Mutations in a minibinder against a Flavobacteriales DinB-like protein

The target was a DinB-like domain-containing protein from Flavobacteriales.

Target sequence: MKEVFVLYRKLRERQLKLLNSFTPEELAIIPAGFKNNILWNLAHCVVTQQLYCYGNSGLPTHISAEFTERYRKGTVPDGHIPTQEEINEVKTLLISTVTQLETDYNEGIFQHYNHYVTGIEYELNNIEEAIYFNISHEGVHLGSVLALKCAISQHKRA

Starting binder sequence: DEFSDVLSPKGLSVYKRFQSVRRIRIDGKEFVLFEDKDGNFAVVLAPFAELFMEHLPPGLKLQ

Predicted complex (target, then binder):
Amino acid sequence: MKEVFVLYRKLRERQLKLLNSFTPEELAIIPAGFKNNILWNLAHCVVTQQLYCYGNSGLPTHISAEFTERYRKGTVPDGHIPTQEEINEVKTLLISTVTQLETDYNEGIFQHYNHYVTGIEYELNNIEEAIYFNISHEGVHLGSVLALKCAISQHKRA
Amino acid sequence: DEFSDVLSPKGLSVYKRFQSVRRIRIDGKEFVLFEDKDGNFAVVLAPFAELFMEHLPPGLKLQ
Repeated sequence: MKEVFVLYRKLRERQLKLLNSFTPEELAIIPAGFKNNILWNLAHCVVTQQLYCYGNSGLPTHISAEFTERYRKGTVPDGHIPTQEEINEVKTLLISTVTQLETDYNEGIFQHYNHYVTGIEYELNNIEEAIYFNISHEGVHLGSVLALKCAISQHKRA
Repeated sequence: DEFSDVLSPKGLSVYKRFQSVRRIRIDGKEFVLFEDKDGNFAVVLAPFAELFMEHLPPGLKLQ
């Protein structure tokens, strides 16, 4: 798993770099044809990792219930422009949750995994499969952020 | 589902920008890596890659 965590850290570092490149106003924009915004996509990756890795292992997550309910699957942004505090929370969690996951994995705390069938019918039977799935899921959400970035740039020129 | 936001026409349009797609193996697990000219990337488990392959530029093939 060492090389898998190298990949996961690179993915999260790219997400953080993108987060840092937008103003609070830009992070909140829901362009025509989209259901969410850049901030939601990035925070959603954090929530999904925690639920699939810790929640499905019967362990406490490293995020608040409030953060979870704001960004979990099925939520939509309410249109508010995020405060710097809200942005800083996402910046911190993008890095801390992948670092903590690697530490916890290497310490062997993931002893049980509740069998879970994802919405795309991919089955998760253990923590390694949850990590592989989350890397894929977050790679796809990074693509969504890039599409949102392009849409925001076109909106500004129009 | 977990990919519904990216399977929209707007979300999938970003895949036209990728200029390489290649198979990588990490700790015995197979992924497909999509990269653009700016160093942006998407990486998915190999079975998931088929969802995105038809949205790549014409002629771009898995390496």

All structures and binding effects described here were model predictions, and experiments might show otherwise.

1. Applied to the starting binder, the first parent, mutation of leucine 45 to phenylalanine was predicted to be binding-neutral. This third-strand residue kept its backbone hydrogen bond to target Ser136 and its packing against Tyr132, but lost Tyr122. The aromatic ring offered no evident advantage, and the parent was retained.

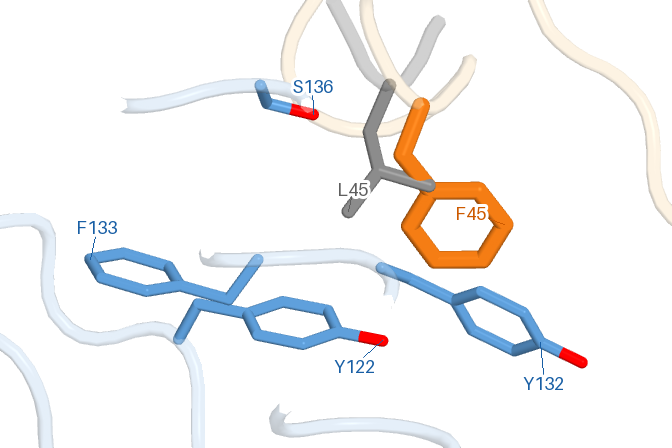
Leucine 45 to phenylalanine, with the old side chain in gray, the new one in orange, and target Tyr122, Tyr132, Phe133 and Ser136 in blue. The close-ups each come from a single predicted structure, whose polar contacts are dashed; the text counts only contacts that most of the models share.

2. For the aspartate 27 to isoleucine candidate, predicted binding strength fell sharply. In the parent, this loop aspartate hydrogen-bonded to the target backbone from Met1 through Val4, where a helix begins. The candidate could not be placed reliably, probably because a hydrocarbon cannot replace a carboxylate in capping exposed backbone amides.

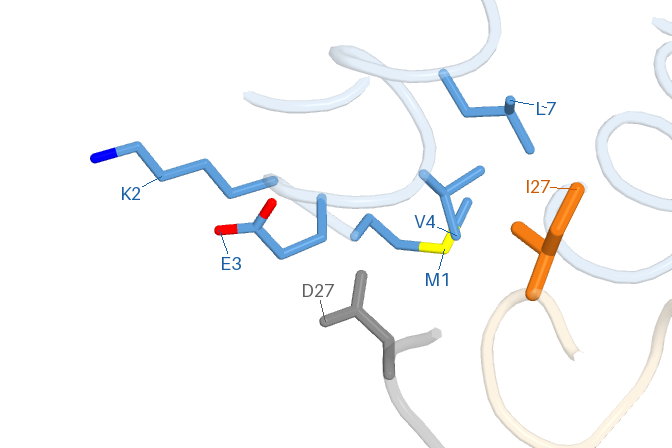
Aspartate 27 to isoleucine, overlaid on the parent's pose beside target Met1 to Val4 and Leu7.

3. The phenylalanine 48 to methionine candidate was expected to bind about as well as the parent. From the binder's third helix, methionine still reached target Ile120, Phe133 and Ser136, though no longer Tyr122. A flexible hydrophobic side chain apparently sufficed for this largely nonpolar patch, but the mutation was not kept.

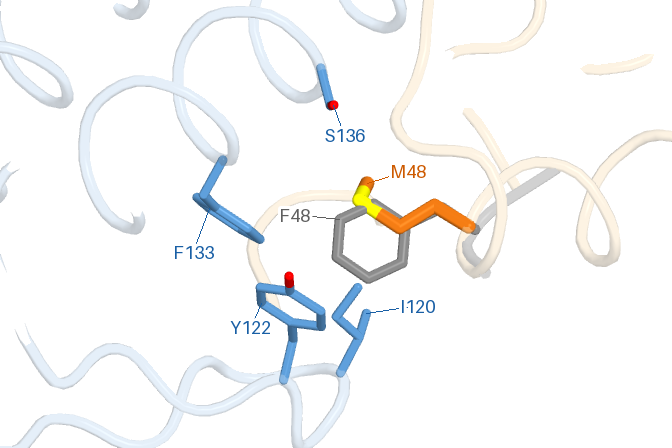
Phenylalanine 48 to methionine, with target Ile120, Tyr122, Phe133 and Ser136.

4. The binder carrying phenylalanine 31 to valine fell far short of the parent in modelled binding. The second-strand ring had rested against target Tyr132, and no dependable binding arrangement emerged without it. Valine was plausibly too short to reach the target helix.

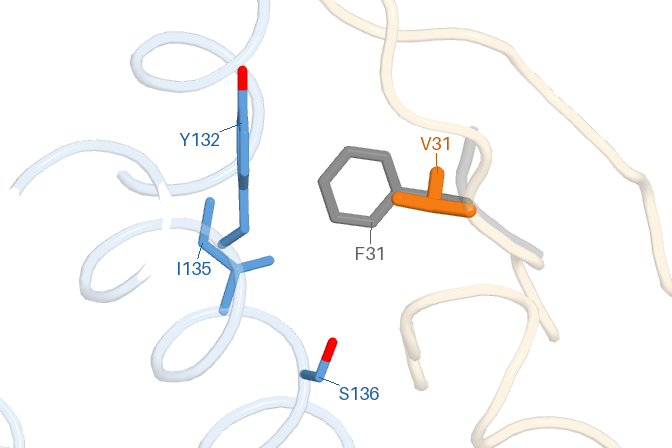
Phenylalanine 31 to valine, with target Tyr132, Ile135 and Ser136.

5. The joint effect of aspartate 5 to threonine and tyrosine 15 to arginine on binding was computed to be unfavorable. Binder Asp5, in the first helix, had only grazed target Lys35, Asn36 and Trp40, while Tyr15, in the second, had brushed target Val140. The candidate's placement was uncertain, and these marginal contacts did not show which mutation was responsible.

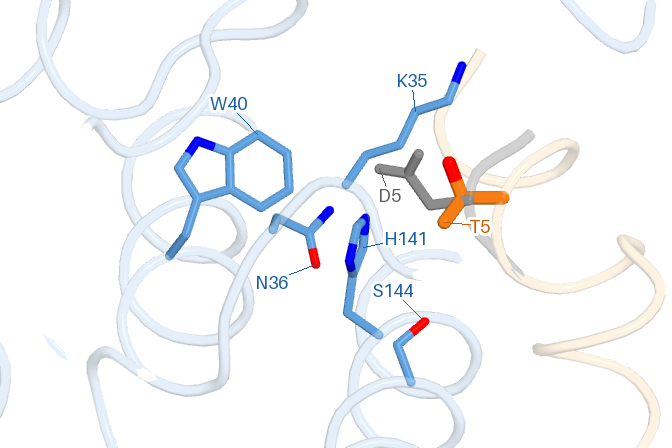
Aspartate 5 to threonine, with target Lys35, Asn36, Trp40, His141 and Ser144.

6. Mutation of phenylalanine 41 to tryptophan was neutral for predicted binding. The larger third-strand ring stayed on target Leu11 and exchanged Arg14 for Leu7 and Lys10 of the same target helix. That surface seemed to accept either aromatic group, and phenylalanine was retained.

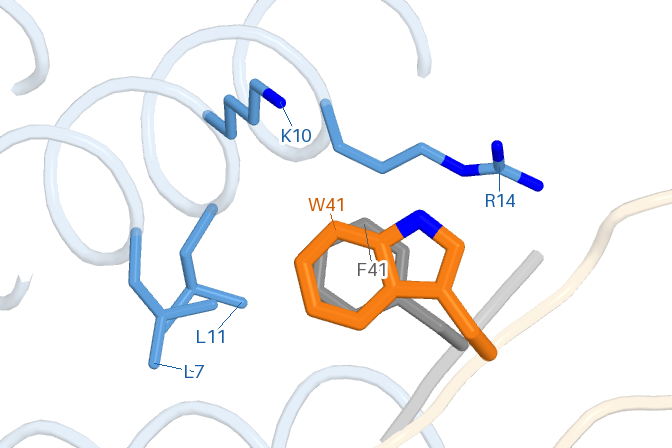
Phenylalanine 41 to tryptophan, with target Leu7, Lys10, Leu11 and Arg14.

7. With aspartate 1 to serine and leucine 45 to lysine, modelled binding weakened greatly. Binder Asp1 had lain against target Gly119 and Ile120, and binder Leu45 against Tyr122 and Tyr132. No reliable complex was obtained. A charge beside those aromatic rings may have been costly, although neither mutation was tested alone.

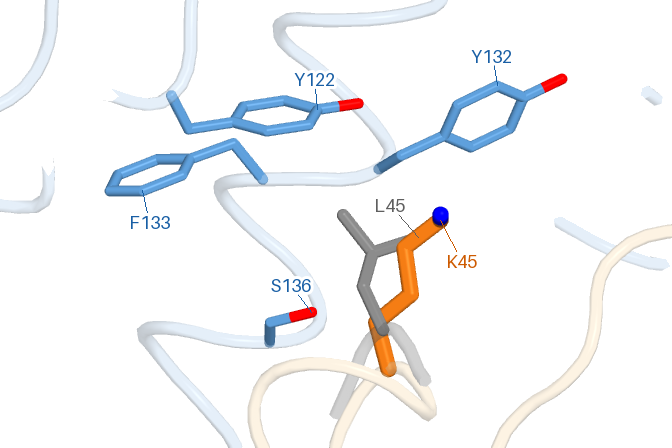
Leucine 45 to lysine, with target Tyr122, Tyr132, Phe133 and Ser136.

8. The phenylalanine 31 to tryptophan candidate was predicted to bind about as tightly as the parent and was not adopted. Tryptophan kept target Tyr132 and added Ile135, while other contacts were both gained and lost. Together with the valine result, this suggested that position 31 needed a large side chain, with little to gain beyond phenylalanine.

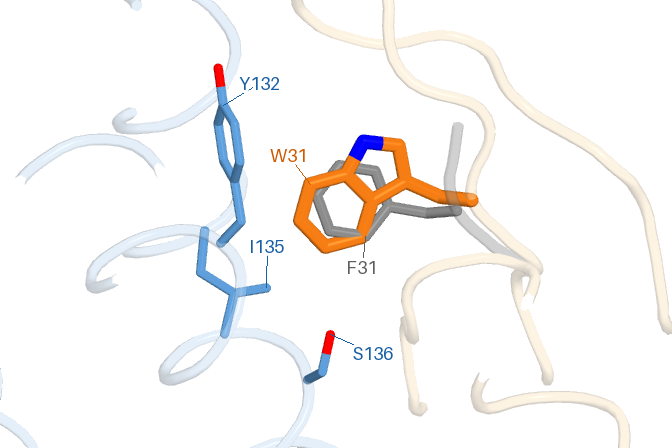
Phenylalanine 31 to tryptophan, with target Tyr132, Ile135 and Ser136.

9. The binder carrying aspartate 5 to asparagine roughly matched the parent in computed binding. Asparagine remained at the edge of the interface, skimming target Asn36 and Trp40. The negative charge therefore appeared dispensable, and the parent stayed unchanged.

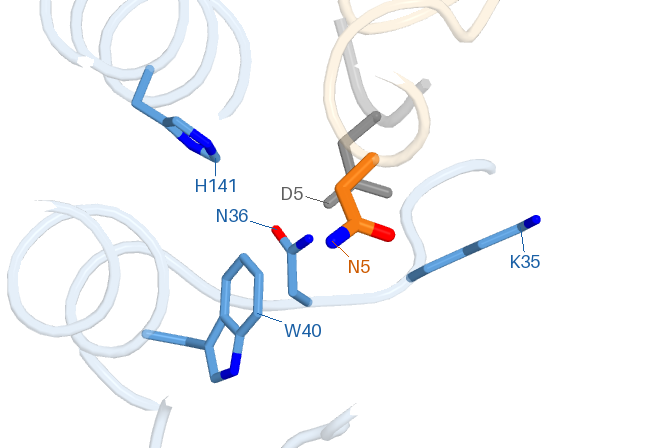
Aspartate 5 to asparagine, with target Lys35, Asn36, Trp40 and His141.

10. The predicted effect of isoleucine 26 to valine on binding was strongly favorable, and this candidate became the parent. The shorter first-strand residue kept target Glu3 and Val4 but released Leu7, as did binder Val43. Binder Phe31 now met target Leu7 and Ile135, and Phe41 reached target Leu142. Removing one methyl group may have let these rings settle closer to the target helices.

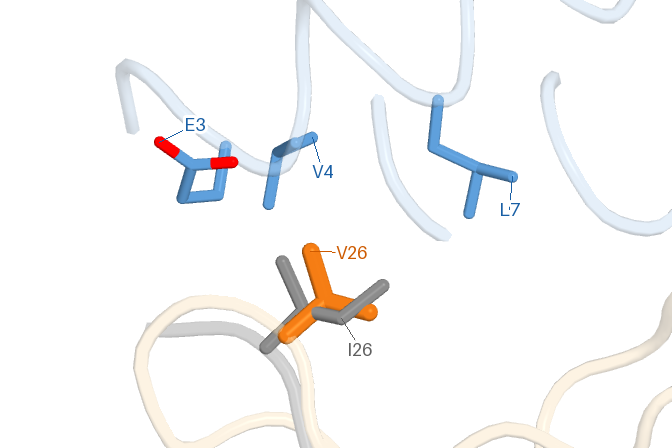
Isoleucine 26 to valine, with target Glu3, Val4 and Leu7.

11. For the valine 14 to leucine candidate, expected binding strength dropped steeply. This second-helix residue still contacted target Gly143, Leu146 and Ala147, but binder Phe31 lost target Leu7 and Ile135, and binder Lys10 lost Gly33. Although other contacts formed, leucine's more distant branch point may have fitted poorly against the target helix and shifted the binder.

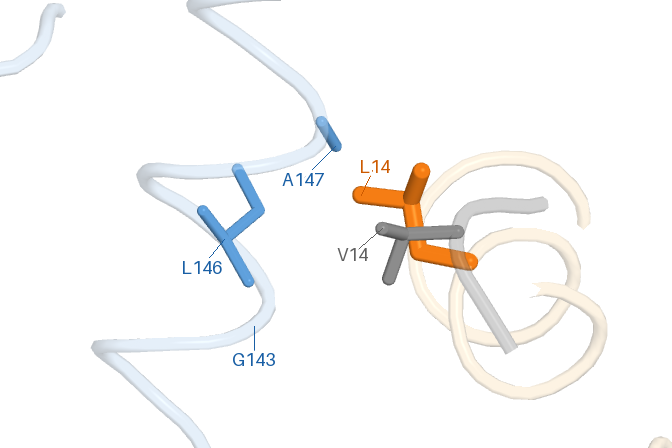
Valine 14 to leucine, with target Gly143, Leu146 and Ala147.

12. The valine 43 to isoleucine candidate was expected to bind more tightly than the parent and replaced it. In the third strand, valine had made only glancing contacts, whereas isoleucine packed against target Leu7. The added methyl group probably filled nonpolar space, restoring a contact lost when binder residue 26 was shortened.

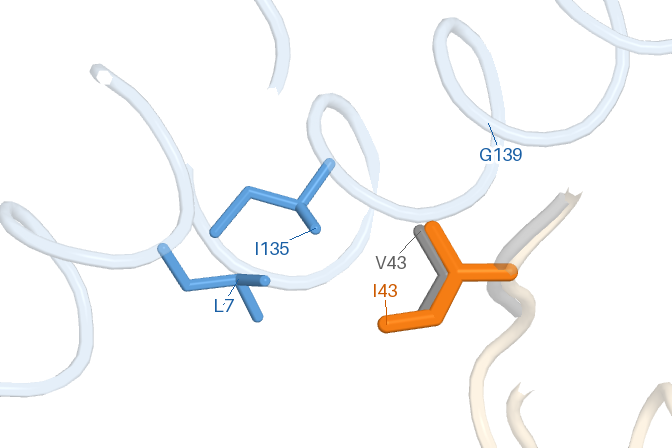
Valine 43 to isoleucine, with target Leu7, Ile135 and Gly139.

13. The binder carrying phenylalanine 3 to tryptophan and aspartate 27 to threonine underperformed the parent in predicted binding. The first-helix tryptophan preserved contacts with target Ile120, His137 and Val140. Threonine hydrogen-bonded to target Tyr132 but gave up the backbone bonds to Met1 through Val4, and binder Glu2 lost target Tyr52. Loss of the helix cap was a likely cause, consistent with candidate 2, but was not isolated here.

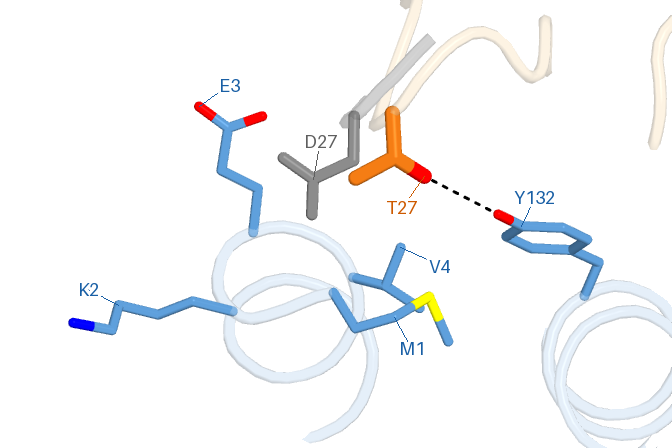
Aspartate 27 to threonine, with target Met1 to Val4 and Tyr132.

14. The computed effect of alanine 42 to histidine on binding was strongly unfavorable. The third-strand alanine had scarcely met target Gly139 and Gly143. Histidine pressed against Gly139 and Val140 and hydrogen-bonded to the Gly139 backbone. These added contacts did not explain the loss, though a bulky polar ring may have crowded the close approach of strand and helix.

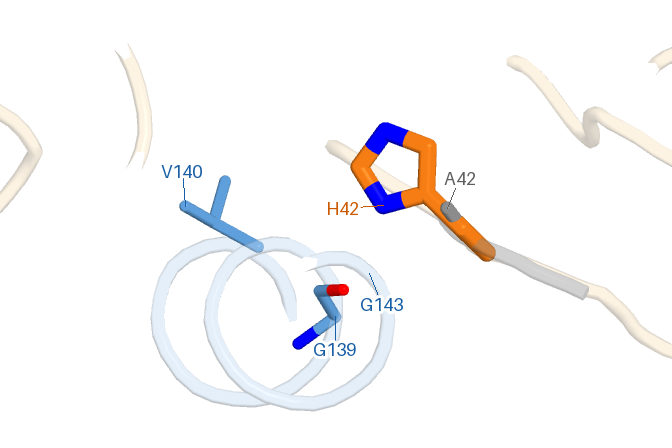
Alanine 42 to histidine, with target Gly139, Val140 and Gly143.

15. Applied to the parent, lysine 29 to valine was modelled as binding-neutral and was not carried forward. Both side chains leaned on target Tyr132 from the second strand, suggesting that this contact required neither lysine's length nor its charge.

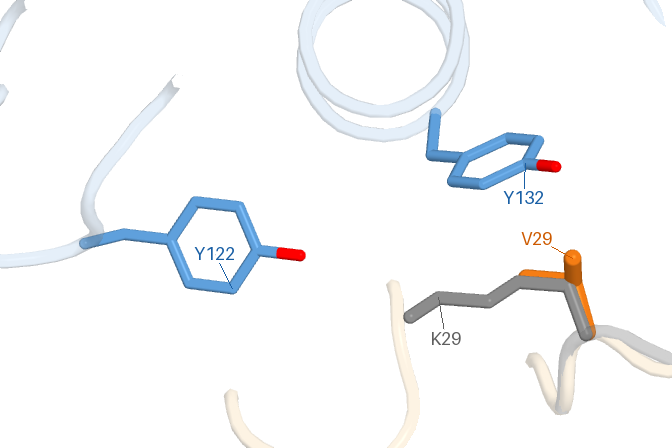
Lysine 29 to valine, with target Tyr122 and Tyr132.

16. For the glycine 39 to glutamate candidate, predicted binding strength held steady. The third-strand glycine had hydrogen-bonded through its backbone to target Arg14, whereas glutamate made only slight contact with that residue. No salt bridge formed despite the complementary charges, and glycine was retained.

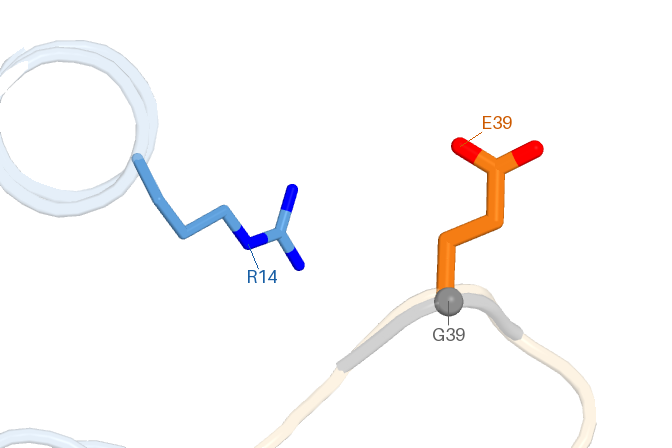
Glycine 39 to glutamate, with target Arg14.

17. The candidate combining valine 44 to glutamine and phenylalanine 48 to tryptophan was expected to bind far less tightly than the parent. The third-strand valine had lightly touched target Ser136 and Val140. Both new side chains hydrogen-bonded to Ser136, and tryptophan kept phenylalanine's packing partners. However, binder Glu2 lost its packing against target Tyr52 and its bond to the Ile120 backbone. The combined bulk may have displaced the binder's amino terminus, but the two contributions could not be separated.

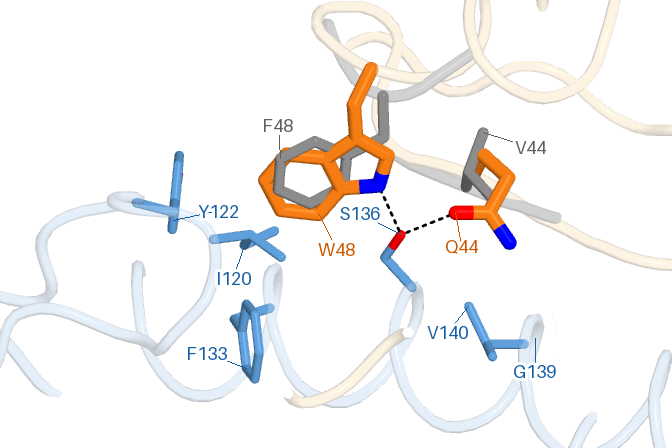
Valine 44 to glutamine and phenylalanine 48 to tryptophan, with target Ile120, Tyr122, Phe133, Ser136, Gly139 and Val140.

18. The binder carrying valine 6 to alanine and valine 14 to isoleucine outperformed the parent in modelled binding, and both mutations were kept. In the first helix, alanine gave up valine's packing against target Val140 and His141 and only skimmed the surface. Isoleucine retained target Gly143, Leu146 and Ala147. Unlike leucine, it preserved valine's branching near the backbone, which may have suited this site, although the gain could have come from either mutation or both.

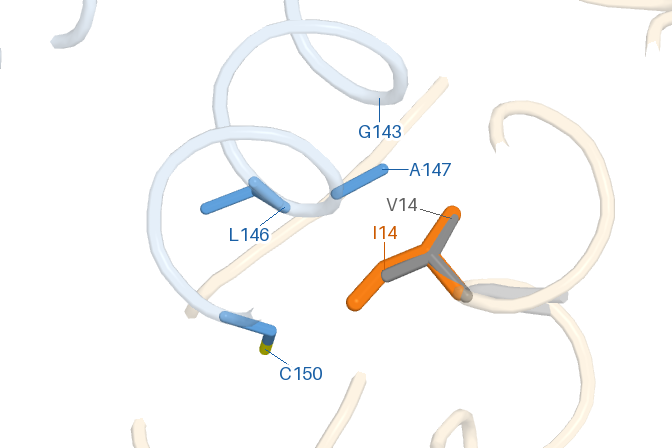
Valine 14 to isoleucine, with target Gly143, Leu146, Ala147 and Cys150.

Candidate 18 was the best design overall, combining valine 6 to alanine, valine 14 to isoleucine, isoleucine 26 to valine and valine 43 to isoleucine. Its interface was modelled with confidence, and its predicted binding was far better than that of the starting binder.

Final binder sequence: DEFSDALSPKGLSIYKRFQSVRRIRVDGKEFVLFEDKDGNFAIVLAPFAELFMEHLPPGLKLQ

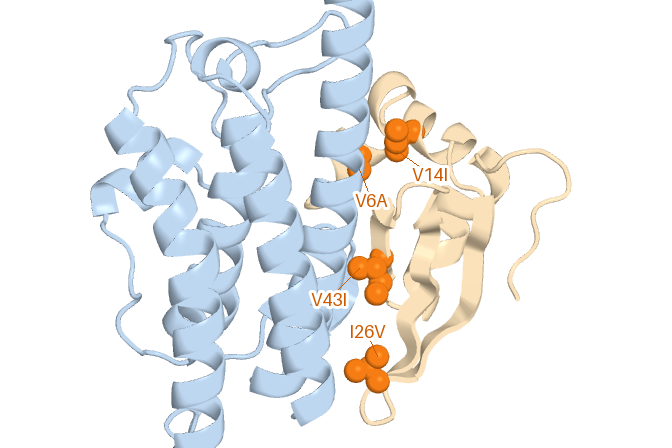
The final complex, with the target in pale blue, the binder in pale orange and the side chains that differ from the start as orange spheres.

Against this target, the predictions favored a closely fitted hydrophobic face with polar anchors at its edges. Binder Asp27 capped the target's first helix, while binder Glu2, which was never varied, bonded to target Tyr52, Lys73 and the backbone of Gly119 and Ile120. Between these anchors, the predictions favored a large aromatic residue at binder position 31 and accepted phenylalanine or tryptophan at 41, leucine or phenylalanine at 45, and phenylalanine or methionine at 48. Near target Leu7, they preferred valine at binder position 26 and isoleucine at 43. Isoleucine at 14 was favored together with alanine at 6, and positions 5, 29 and 39 each tolerated a change of charge.

The predictions disfavored replacing binder Asp27, shrinking position 31 to valine, and placing leucine at 14 or histidine at 42. Lysine at 45, threonine at 5, arginine at 15, glutamine at 44 and tryptophan at 48 also warranted caution, though the evidence came only from paired mutations. Small adjustments to nonpolar side chains improved predicted binding, whereas bulkier residues that added hydrogen bonds near target Ser136 and Gly139 did not.